Client: Which surface of the target does the binder cover?

Consultant: The target is a bacterial BolA family transcriptional regulator, possibly just one domain of it. The binder, a nanobody, covers a helical face, the neighboring strands and a histidine-rich stretch. The structures and outcomes I describe all come from a structural model, so they are plausible predictions that remain unverified.

Client: Here are the sequences, each numbered consecutively, without an antibody numbering scheme.

Target: MSLIDEYKNRIQSSLSPTFLEVVDGSASHRGHAGAQNAGPISHLGIRIKAEALQGLLPVAQHQKIYALFADELASGAIHALQIEVLSG

Starting nanobody: QVQLQESGGGLVQAGGSLRLSCAASGIDVSDYLVAWYRQTPGKQRERIAIIMLGDIPFYVDSVKGRFTISRDDAKNTMYLQMNSLIPEDTAVYYCNLLSDDFSNPPEFWGRGTQVTVSS

A model of the two together, with the target as the first chain:
Amino acid sequence: MSLIDEYKNRIQSSLSPTFLEVVDGSASHRGHAGAQNAGPISHLGIRIKAEALQGLLPVAQHQKIYALFADELASGAIHALQIEVLSG
Amino acid sequence: QVQLQESGGGLVQAGGSLRLSCAASGIDVSDYLVAWYRQTPGKQRERIAIIMLGDIPFYVDSVKGRFTISRDDAKNTMYLQMNSLIPEDTAVYYCNLLSDDFSNPPEFWGRGTQVTVSS
Repeated sequence: MSLIDEYKNRIQSSLSPTFLEVVDGSASHRGHAGAQNAGPISHLGIRIKAEALQGLLPVAQHQKIYALFADELASGAIHALQIEVLSG
Repeated sequence: QVQLQESGGGLVQAGGSLRLSCAASGIDVSDYLVAWYRQTPGKQRERIAIIMLGDIPFYVDSVKGRFTISRDDAKNTMYLQMNSLIPEDTAVYYCNLLSDDFSNPPEFWGRGTQVTVSS
């Protein structure tokens, strides 16, 4: 099971999305100074649609997703995390 | 031109506190994620705290509960309050601004400030 699949499963288990796309953006950002200590996926992209996120303000939507990756964000294993929450 | 300037480092006894500041010029801190890193000799620089969009902070376990990251957008400055310091916290501390945009946005670093914790 790949790390991308593990991250997908983490999101699926927590938010039960009706749409989920998880992208490894690491290749396009290789060489950033802060990413030296990052894990195999230094730049993670998430596009998501979930009932659990409907009706929340954008900051609250982001907070729910960030919390799933709290350890990786804190340590920089995930250097940067980009989120797009789809409407509907 | 963008510059990040750290201050507040120094020598402190174990159990003590320090507050690091990082003042930005030539850039608006409010447009960026803010983070603190530290580096000990012979090791790579490591992130220890970050504020995500929406002012949501995250900390590594070794500093959680003792350190507090914050920012003051009106003063264009970010901070690291370090309490209950231990000798293992001895390191050069760097402030960092980064974007959550994948379009290869610039990252900015301070020059670092030394923190030394004596037992």

Each variant alters the nanobody and is compared with the template, the best design so far. What about Met52Gln? This CDR2 methionine packs against target Tyr66 and Leu73.

Consultant: It brings a large predicted loss. Glutamine reaches the same two residues, but its polar amide probably suits this greasy patch less well than methionine does.

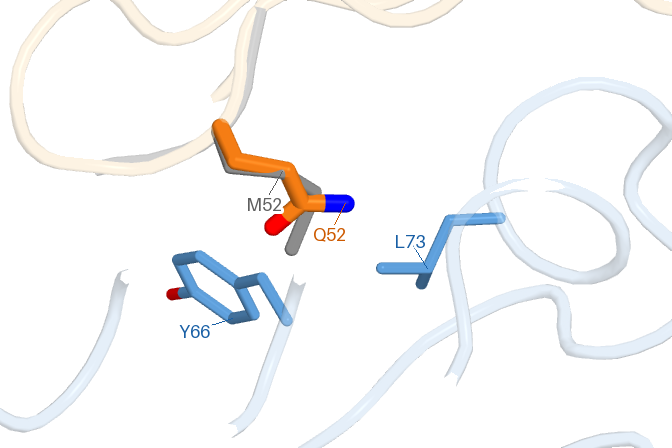
Met52Gln beside target Tyr66 and Leu73, with the old side chain gray, the new one orange and target residues blue. Only one of the repeated predictions is pictured each time, with dashes for its possible hydrogen bonds; a bond that most other predictions lack is treated as absent in the text.

Client: And Ser99Thr + Pro106Glu in CDR3? The serine grazes target Ala80, and the proline makes no lasting contact.

Consultant: Predicted affinity rises, and this variant becomes the template. Thr99 still only grazes Ala80 and Glu106 has no steady partner, though nanobody Tyr37 gains a hydrogen bond to target His79. The benefit may be indirect, and neither replacement can be credited alone.

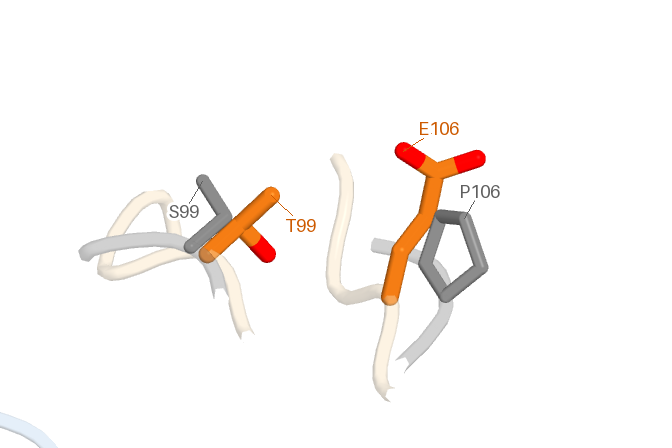
Ser99Thr + Pro106Glu, with no target residue near enough to be drawn.

Client: What does Phe58Leu do? The CDR2 phenylalanine lies against Tyr66, Ala70, Leu73 and Ala74 on a target helix.

Consultant: It is expected to enhance affinity and is carried forward. Leucine keeps all but Tyr66, which now hydrogen-bonds to the backbone of nanobody Leu53. The bond from nanobody Tyr37 disappears, as does a contact between nanobody Phe102 and target Gly45. A smaller hydrophobic side chain may let CDR2 settle better against the helix.

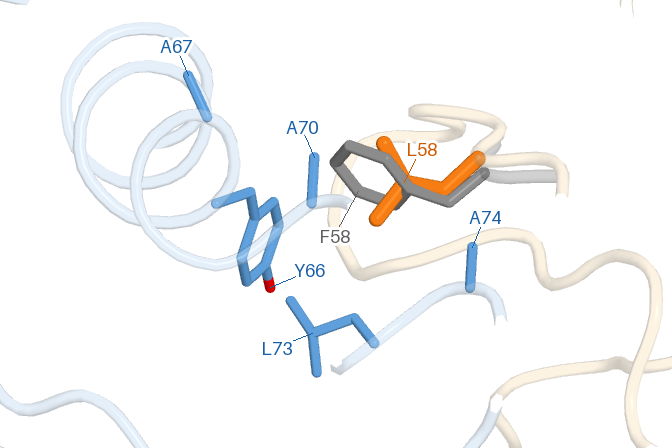
Phe58Leu with target Tyr66, Ala67, Ala70, Leu73 and Ala74.

Client: How about Gly54Asp? This CDR2 glycine only brushes target Val59.

Consultant: The predicted effect is negative. Aspartate packs against Val59, while nanobody Ile56 loses its own contact there. A charge is probably a poor neighbor for valine, and the loop may also miss glycine's flexibility.

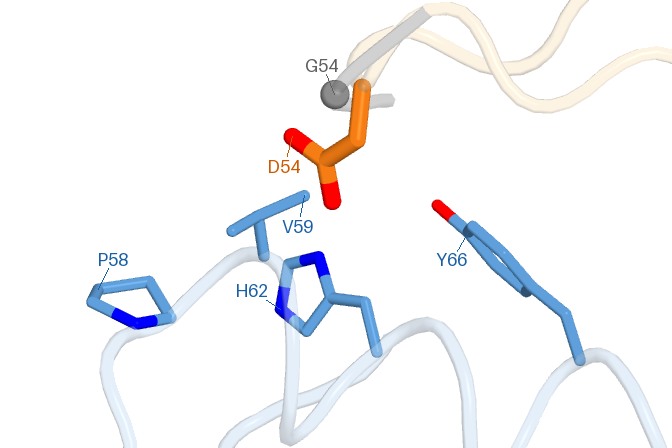
Gly54Asp with target Pro58, Val59, His62 and Tyr66.

Client: And Ile56Leu, where the CDR2 isoleucine touches target Val59, Gln63 and Tyr66?

Consultant: Predicted affinity is essentially unchanged, so the template stays. Leucine keeps Gln63 and Tyr66 but not Val59. The backbone of nanobody Gly54 gains a hydrogen bond to Gln63 while that of Leu53 loses its bond to Tyr66, perhaps an even exchange.

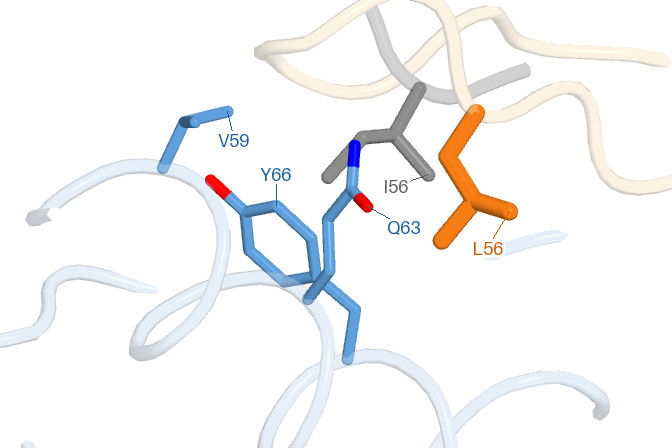
Ile56Leu with target Val59, Gln63 and Tyr66.

Client: What about Ile50Asn? This CDR2 isoleucine makes only glancing contact with target Leu73 and Ala74.

Consultant: It is expected to hurt badly. The model cannot place the nanobody reliably, so there are no new contacts to read. Isoleucine may support the surrounding binding surface in a way that a small polar residue cannot.

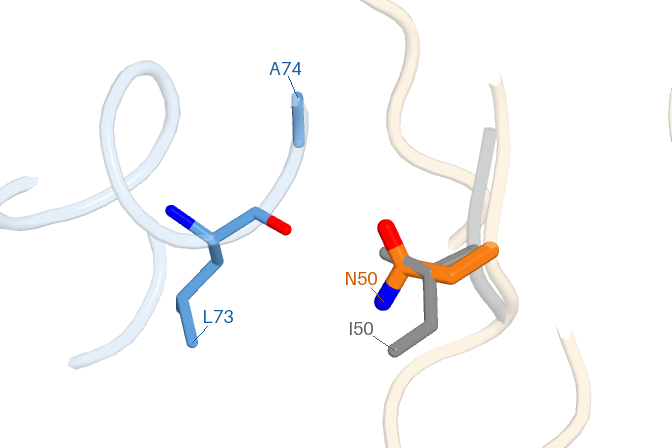
Ile50Asn, laid onto the template's pose, with target Leu73 and Ala74.

Client: And Leu58Ile? The leucine rests on target Ala70, Leu73 and Ala74.

Consultant: Predicted affinity falls sharply. Isoleucine touches the same three residues, and nanobody Tyr37 and Phe102 even regain their earlier contacts, but framework Arg47 stops packing against target Ala74 and Ser75. Branching next to the backbone may disturb the local fit, although the contacts hardly explain so large a drop.

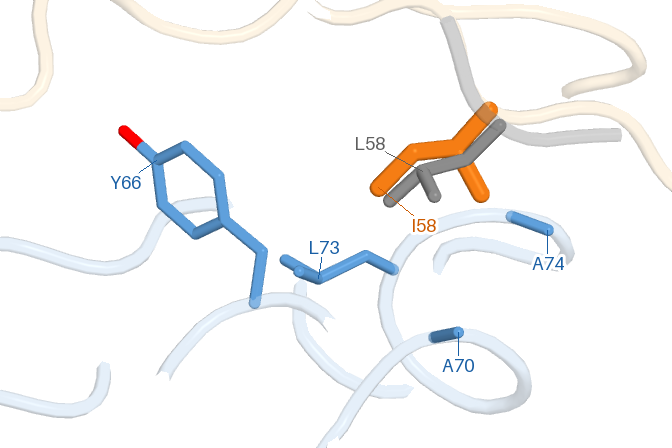
Leu58Ile with target Tyr66, Ala70, Leu73 and Ala74.

Client: What if that leucine, on the same three target residues, is changed by Leu58Arg?

Consultant: That gives a large predicted loss. Arginine retains only Ala74, and the nanobody shifts. Its Asp100 finds hydrogen bonds to target His62 and Tyr66, but its Arg47 loses packing on Ala74 and Ser75 and a hydrogen bond to His79. A long, charged side chain seems ill suited to this nonpolar spot.

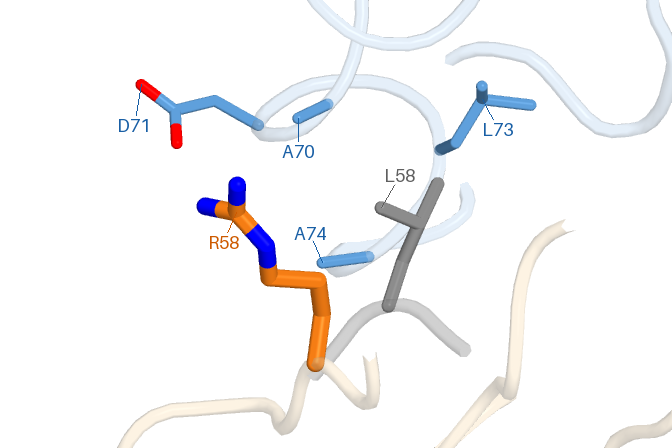
Leu58Arg with target Ala70, Asp71, Leu73 and Ala74.

Client: How does Glu107Gln fare? This CDR3 glutamate hydrogen-bonds to target His79 and the backbone of target Gly34.

Consultant: It is expected to reduce affinity greatly. Glutamine bonds to the backbone of target Ala33 and packs on Gly34, leaving His79. Nanobody Arg47 also loses its bond to the His79 side chain and its packing on Ala74 and Ser75. Since the two residues are similar in size, the carboxylate is probably what matters.

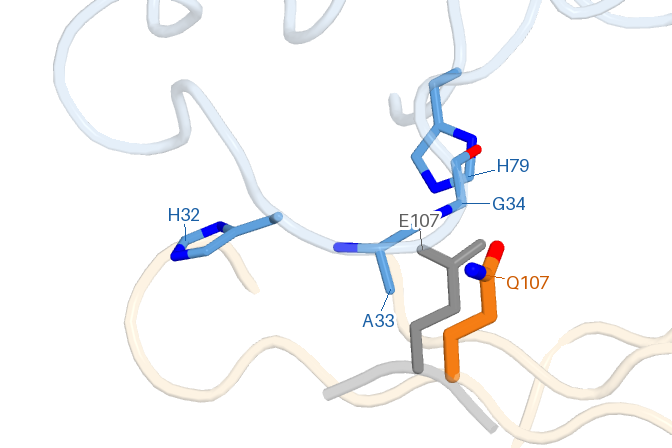
Glu107Gln with target His32, Ala33, Gly34 and His79.

Client: And Glu106Lys next door, where the glutamate has no steady partner on the target?

Consultant: The predicted effect is neutral, and the template keeps glutamate. Lysine finds no partner either, though nanobody Phe102 picks up target Gly45. Tolerance of a charge reversal suggests that charge matters little here.

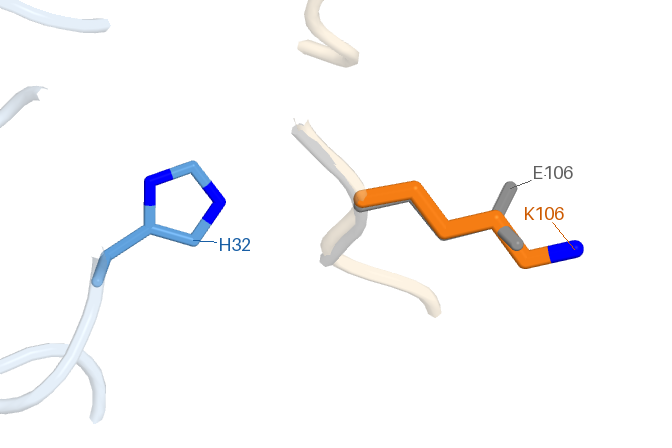
Glu106Lys with target His32.

Client: What about Ile50Leu, at the isoleucine that skims target Leu73 and Ala74?

Consultant: The predicted effect is strongly negative. Leucine packs on Leu73, but nanobody Leu53 loses its backbone bond to target Tyr66, and Ile56 loses target Val59. Hydrophobicity alone appears insufficient, and isoleucine's shape may help position CDR2.

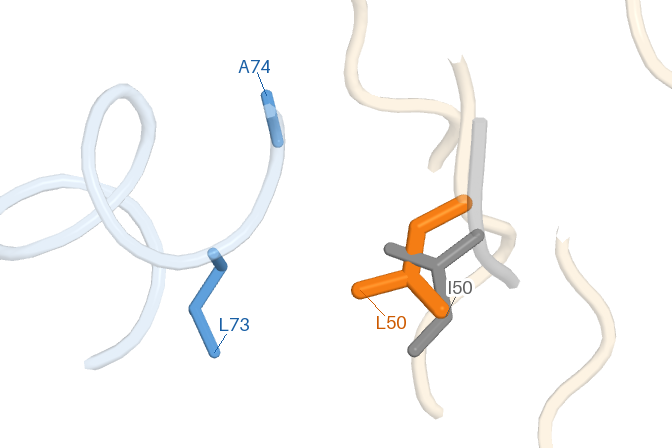
Ile50Leu with target Leu73 and Ala74.

Client: And Ile56Ser, replacing the isoleucine that lies on target Val59, Gln63 and Tyr66?

Consultant: Predicted affinity holds about level, and isoleucine stays. Serine trades that packing for a hydrogen bond to Gln63, and nanobody Leu53 loses its bond to Tyr66. The new bond may compensate, or the packing may have been worth little.

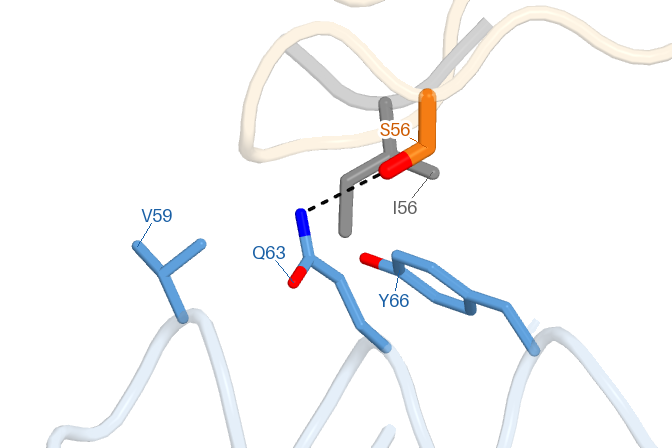
Ile56Ser with target Val59, Gln63 and Tyr66.

Client: What does Leu53Tyr do? This CDR2 leucine meets target Tyr66 through a backbone hydrogen bond.

Consultant: It yields a predicted gain and becomes the template. The backbone bond goes, and nanobody Ile56 lets go of target Val59, but tyrosine packs against target Pro58, Val59, His62 and Tyr66. Its broad ring probably covers helical surface that leucine leaves unused.

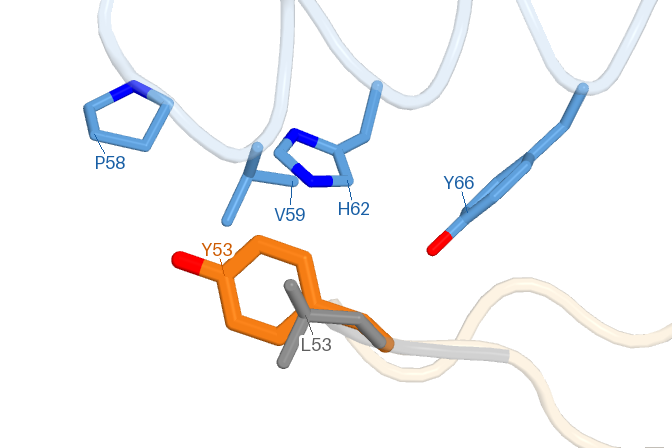
Leu53Tyr with target Pro58, Val59, His62 and Tyr66.

Client: How about Ile56Phe? The isoleucine now touches target Gln63 and Tyr66.

Consultant: No real change in affinity is expected, so it is not kept. Phenylalanine touches the same pair. Nanobody Gly54 gains a backbone bond to Gln63, while Tyr53 loses target Pro58. With leucine and serine also tolerated, this position looks permissive.

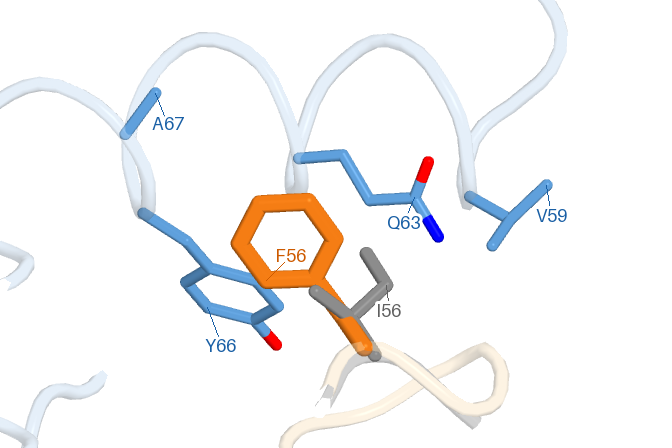
Ile56Phe with target Val59, Gln63, Tyr66 and Ala67.

Client: And Pro105Val + Glu107Val in CDR3? The proline packs on target His29, and the glutamate hydrogen-bonds to target His79.

Consultant: Predicted affinity drops steeply, and no dependable binding arrangement emerges. Valine cannot reproduce the glutamate's bond, and removing proline may loosen the loop. The two effects cannot be separated here.

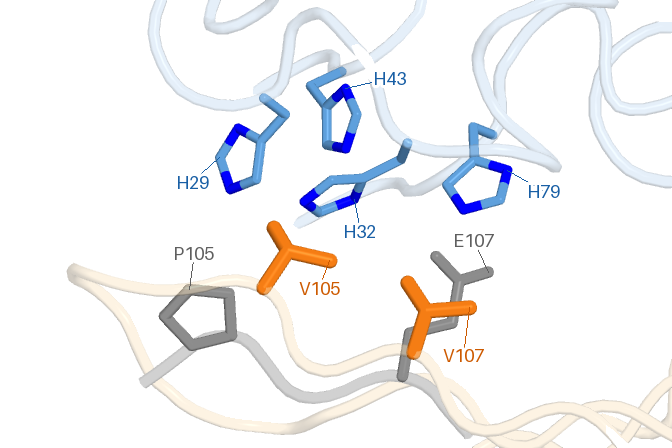
Pro105Val + Glu107Val, laid onto the template's pose, with target His29, His32, His43 and His79.

Client: What about Met52His + Tyr53Met? The methionine touches target Tyr66 and Leu73, and the tyrosine covers target Pro58, Val59, His62 and Tyr66.

Consultant: The pair is expected to hurt considerably. His52 keeps only Tyr66, which Met53 scarcely reaches. Nanobody Ile56 loses Tyr66 too, and Arg47 loses a bond to the backbone of target Ile78. Thinner packing along the helix is the likely cause, with each replacement's share unknown.

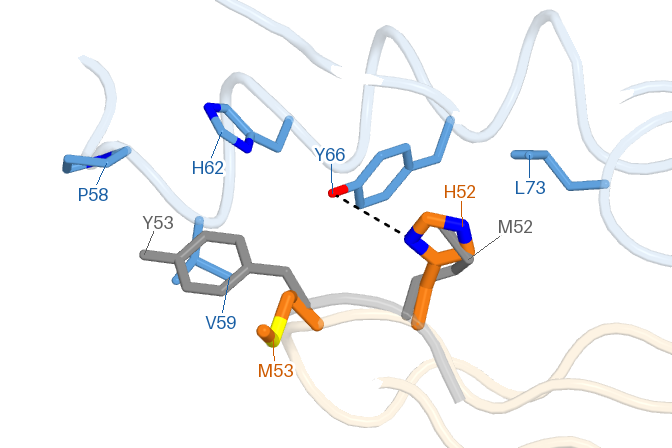
Met52His + Tyr53Met with target Pro58, Val59, His62, Tyr66 and Leu73.

Client: And Phe102Met? This CDR3 ring packs against target His29, His43, Leu44, Ala80 and Gln82, and its backbone bonds to Gln82.

Consultant: Predicted affinity is about the same, and phenylalanine remains. Methionine packs on target Gly25, His29 and Gln82, keeps the backbone bond and adds another to His29. A flexible hydrophobic chain can apparently stand in for the ring.

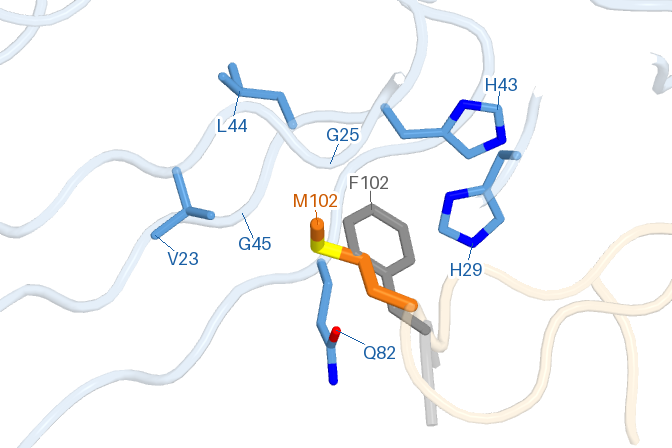
Phe102Met with target Val23, Gly25, His29, His43, Leu44, Gly45 and Gln82.

Client: What does Ile50Leu do now that the template has Tyr53? The isoleucine still just brushes target Leu73 and Ala74.

Consultant: Again there is a large predicted loss. Leucine packs on Leu73, this time with no contacts lost elsewhere, so the contacts do not explain it. A need for isoleucine's shape within the nanobody would fit both leucine variants and the asparagine one.

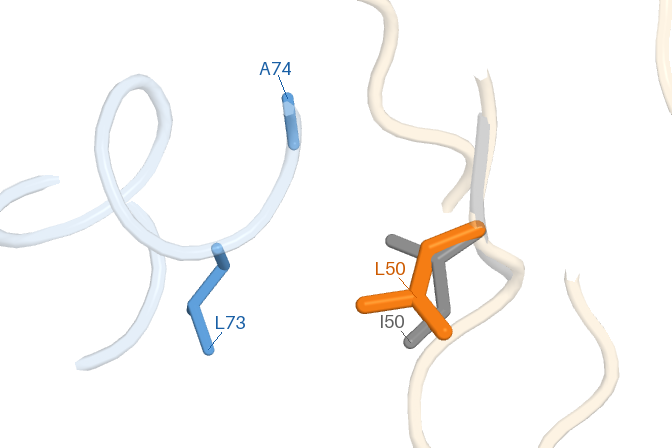
Ile50Leu with target Leu73 and Ala74.

Client: And Glu107Thr, at the glutamate that bonds to target His79?

Consultant: The predicted effect is markedly negative. Threonine packs on target Ala33 without bonding to His79, and nanobody Arg47 loses target Ala74. Like glutamine, threonine is polar but uncharged, which again points to the carboxylate.

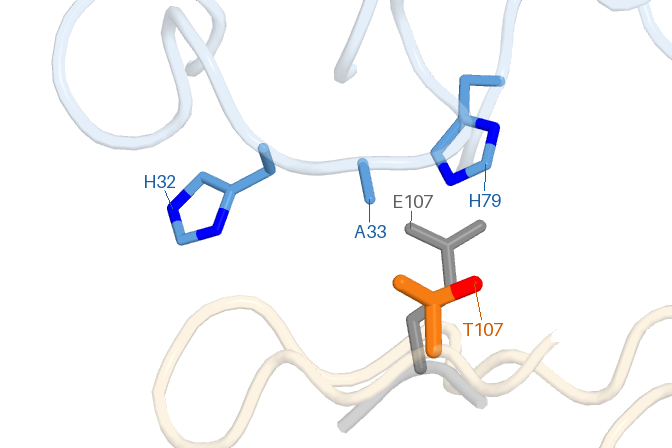
Glu107Thr with target His32, Ala33 and His79.

Client: Which design comes out best overall?

Consultant: The one carrying Phe58Leu + Leu53Tyr + Ser99Thr + Pro106Glu. It shows a large predicted gain over the start, and its interface is modelled with confidence.

Final nanobody: QVQLQESGGGLVQAGGSLRLSCAASGIDVSDYLVAWYRQTPGKQRERIAIIMYGDIPLYVDSVKGRFTISRDDAKNTMYLQMNSLIPEDTAVYYCNLLTDDFSNPEEFWGRGTQVTVSS

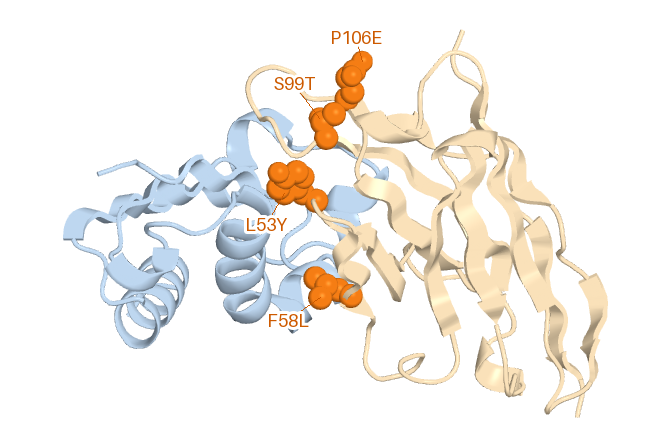
The whole final complex, with the target pale blue, the nanobody pale orange and side chains that differ from the start as orange spheres.

Client: So what does this target want from a binder?

Consultant: Along the target's helical face from Pro58 to Ala74, the predictions favor well-shaped, largely nonpolar side chains from CDR2: an aromatic tyrosine at 53, methionine at 52 and leucine at 58, with isoleucine at 50 as likely support.

Around target His79, they favor the hydrogen bond from nanobody Glu107. Nanobody Tyr37 and Arg47 also bond to that histidine, and Arg47 grips the neighboring backbone. Neither is replaced here, but several large predicted losses coincide with Arg47 losing contacts. Near target His29 and Gln82, nanobody position 102 accepts phenylalanine or methionine, while positions 56 and 106 appear to leave room for variation.

In the nanobody, the predictions argue against glutamine at 52, aspartate at 54, arginine at 58 and uncharged residues at 107. They also disfavor exchanging leucine and isoleucine at 50 or 58, where shape seems to count as much as hydrophobicity.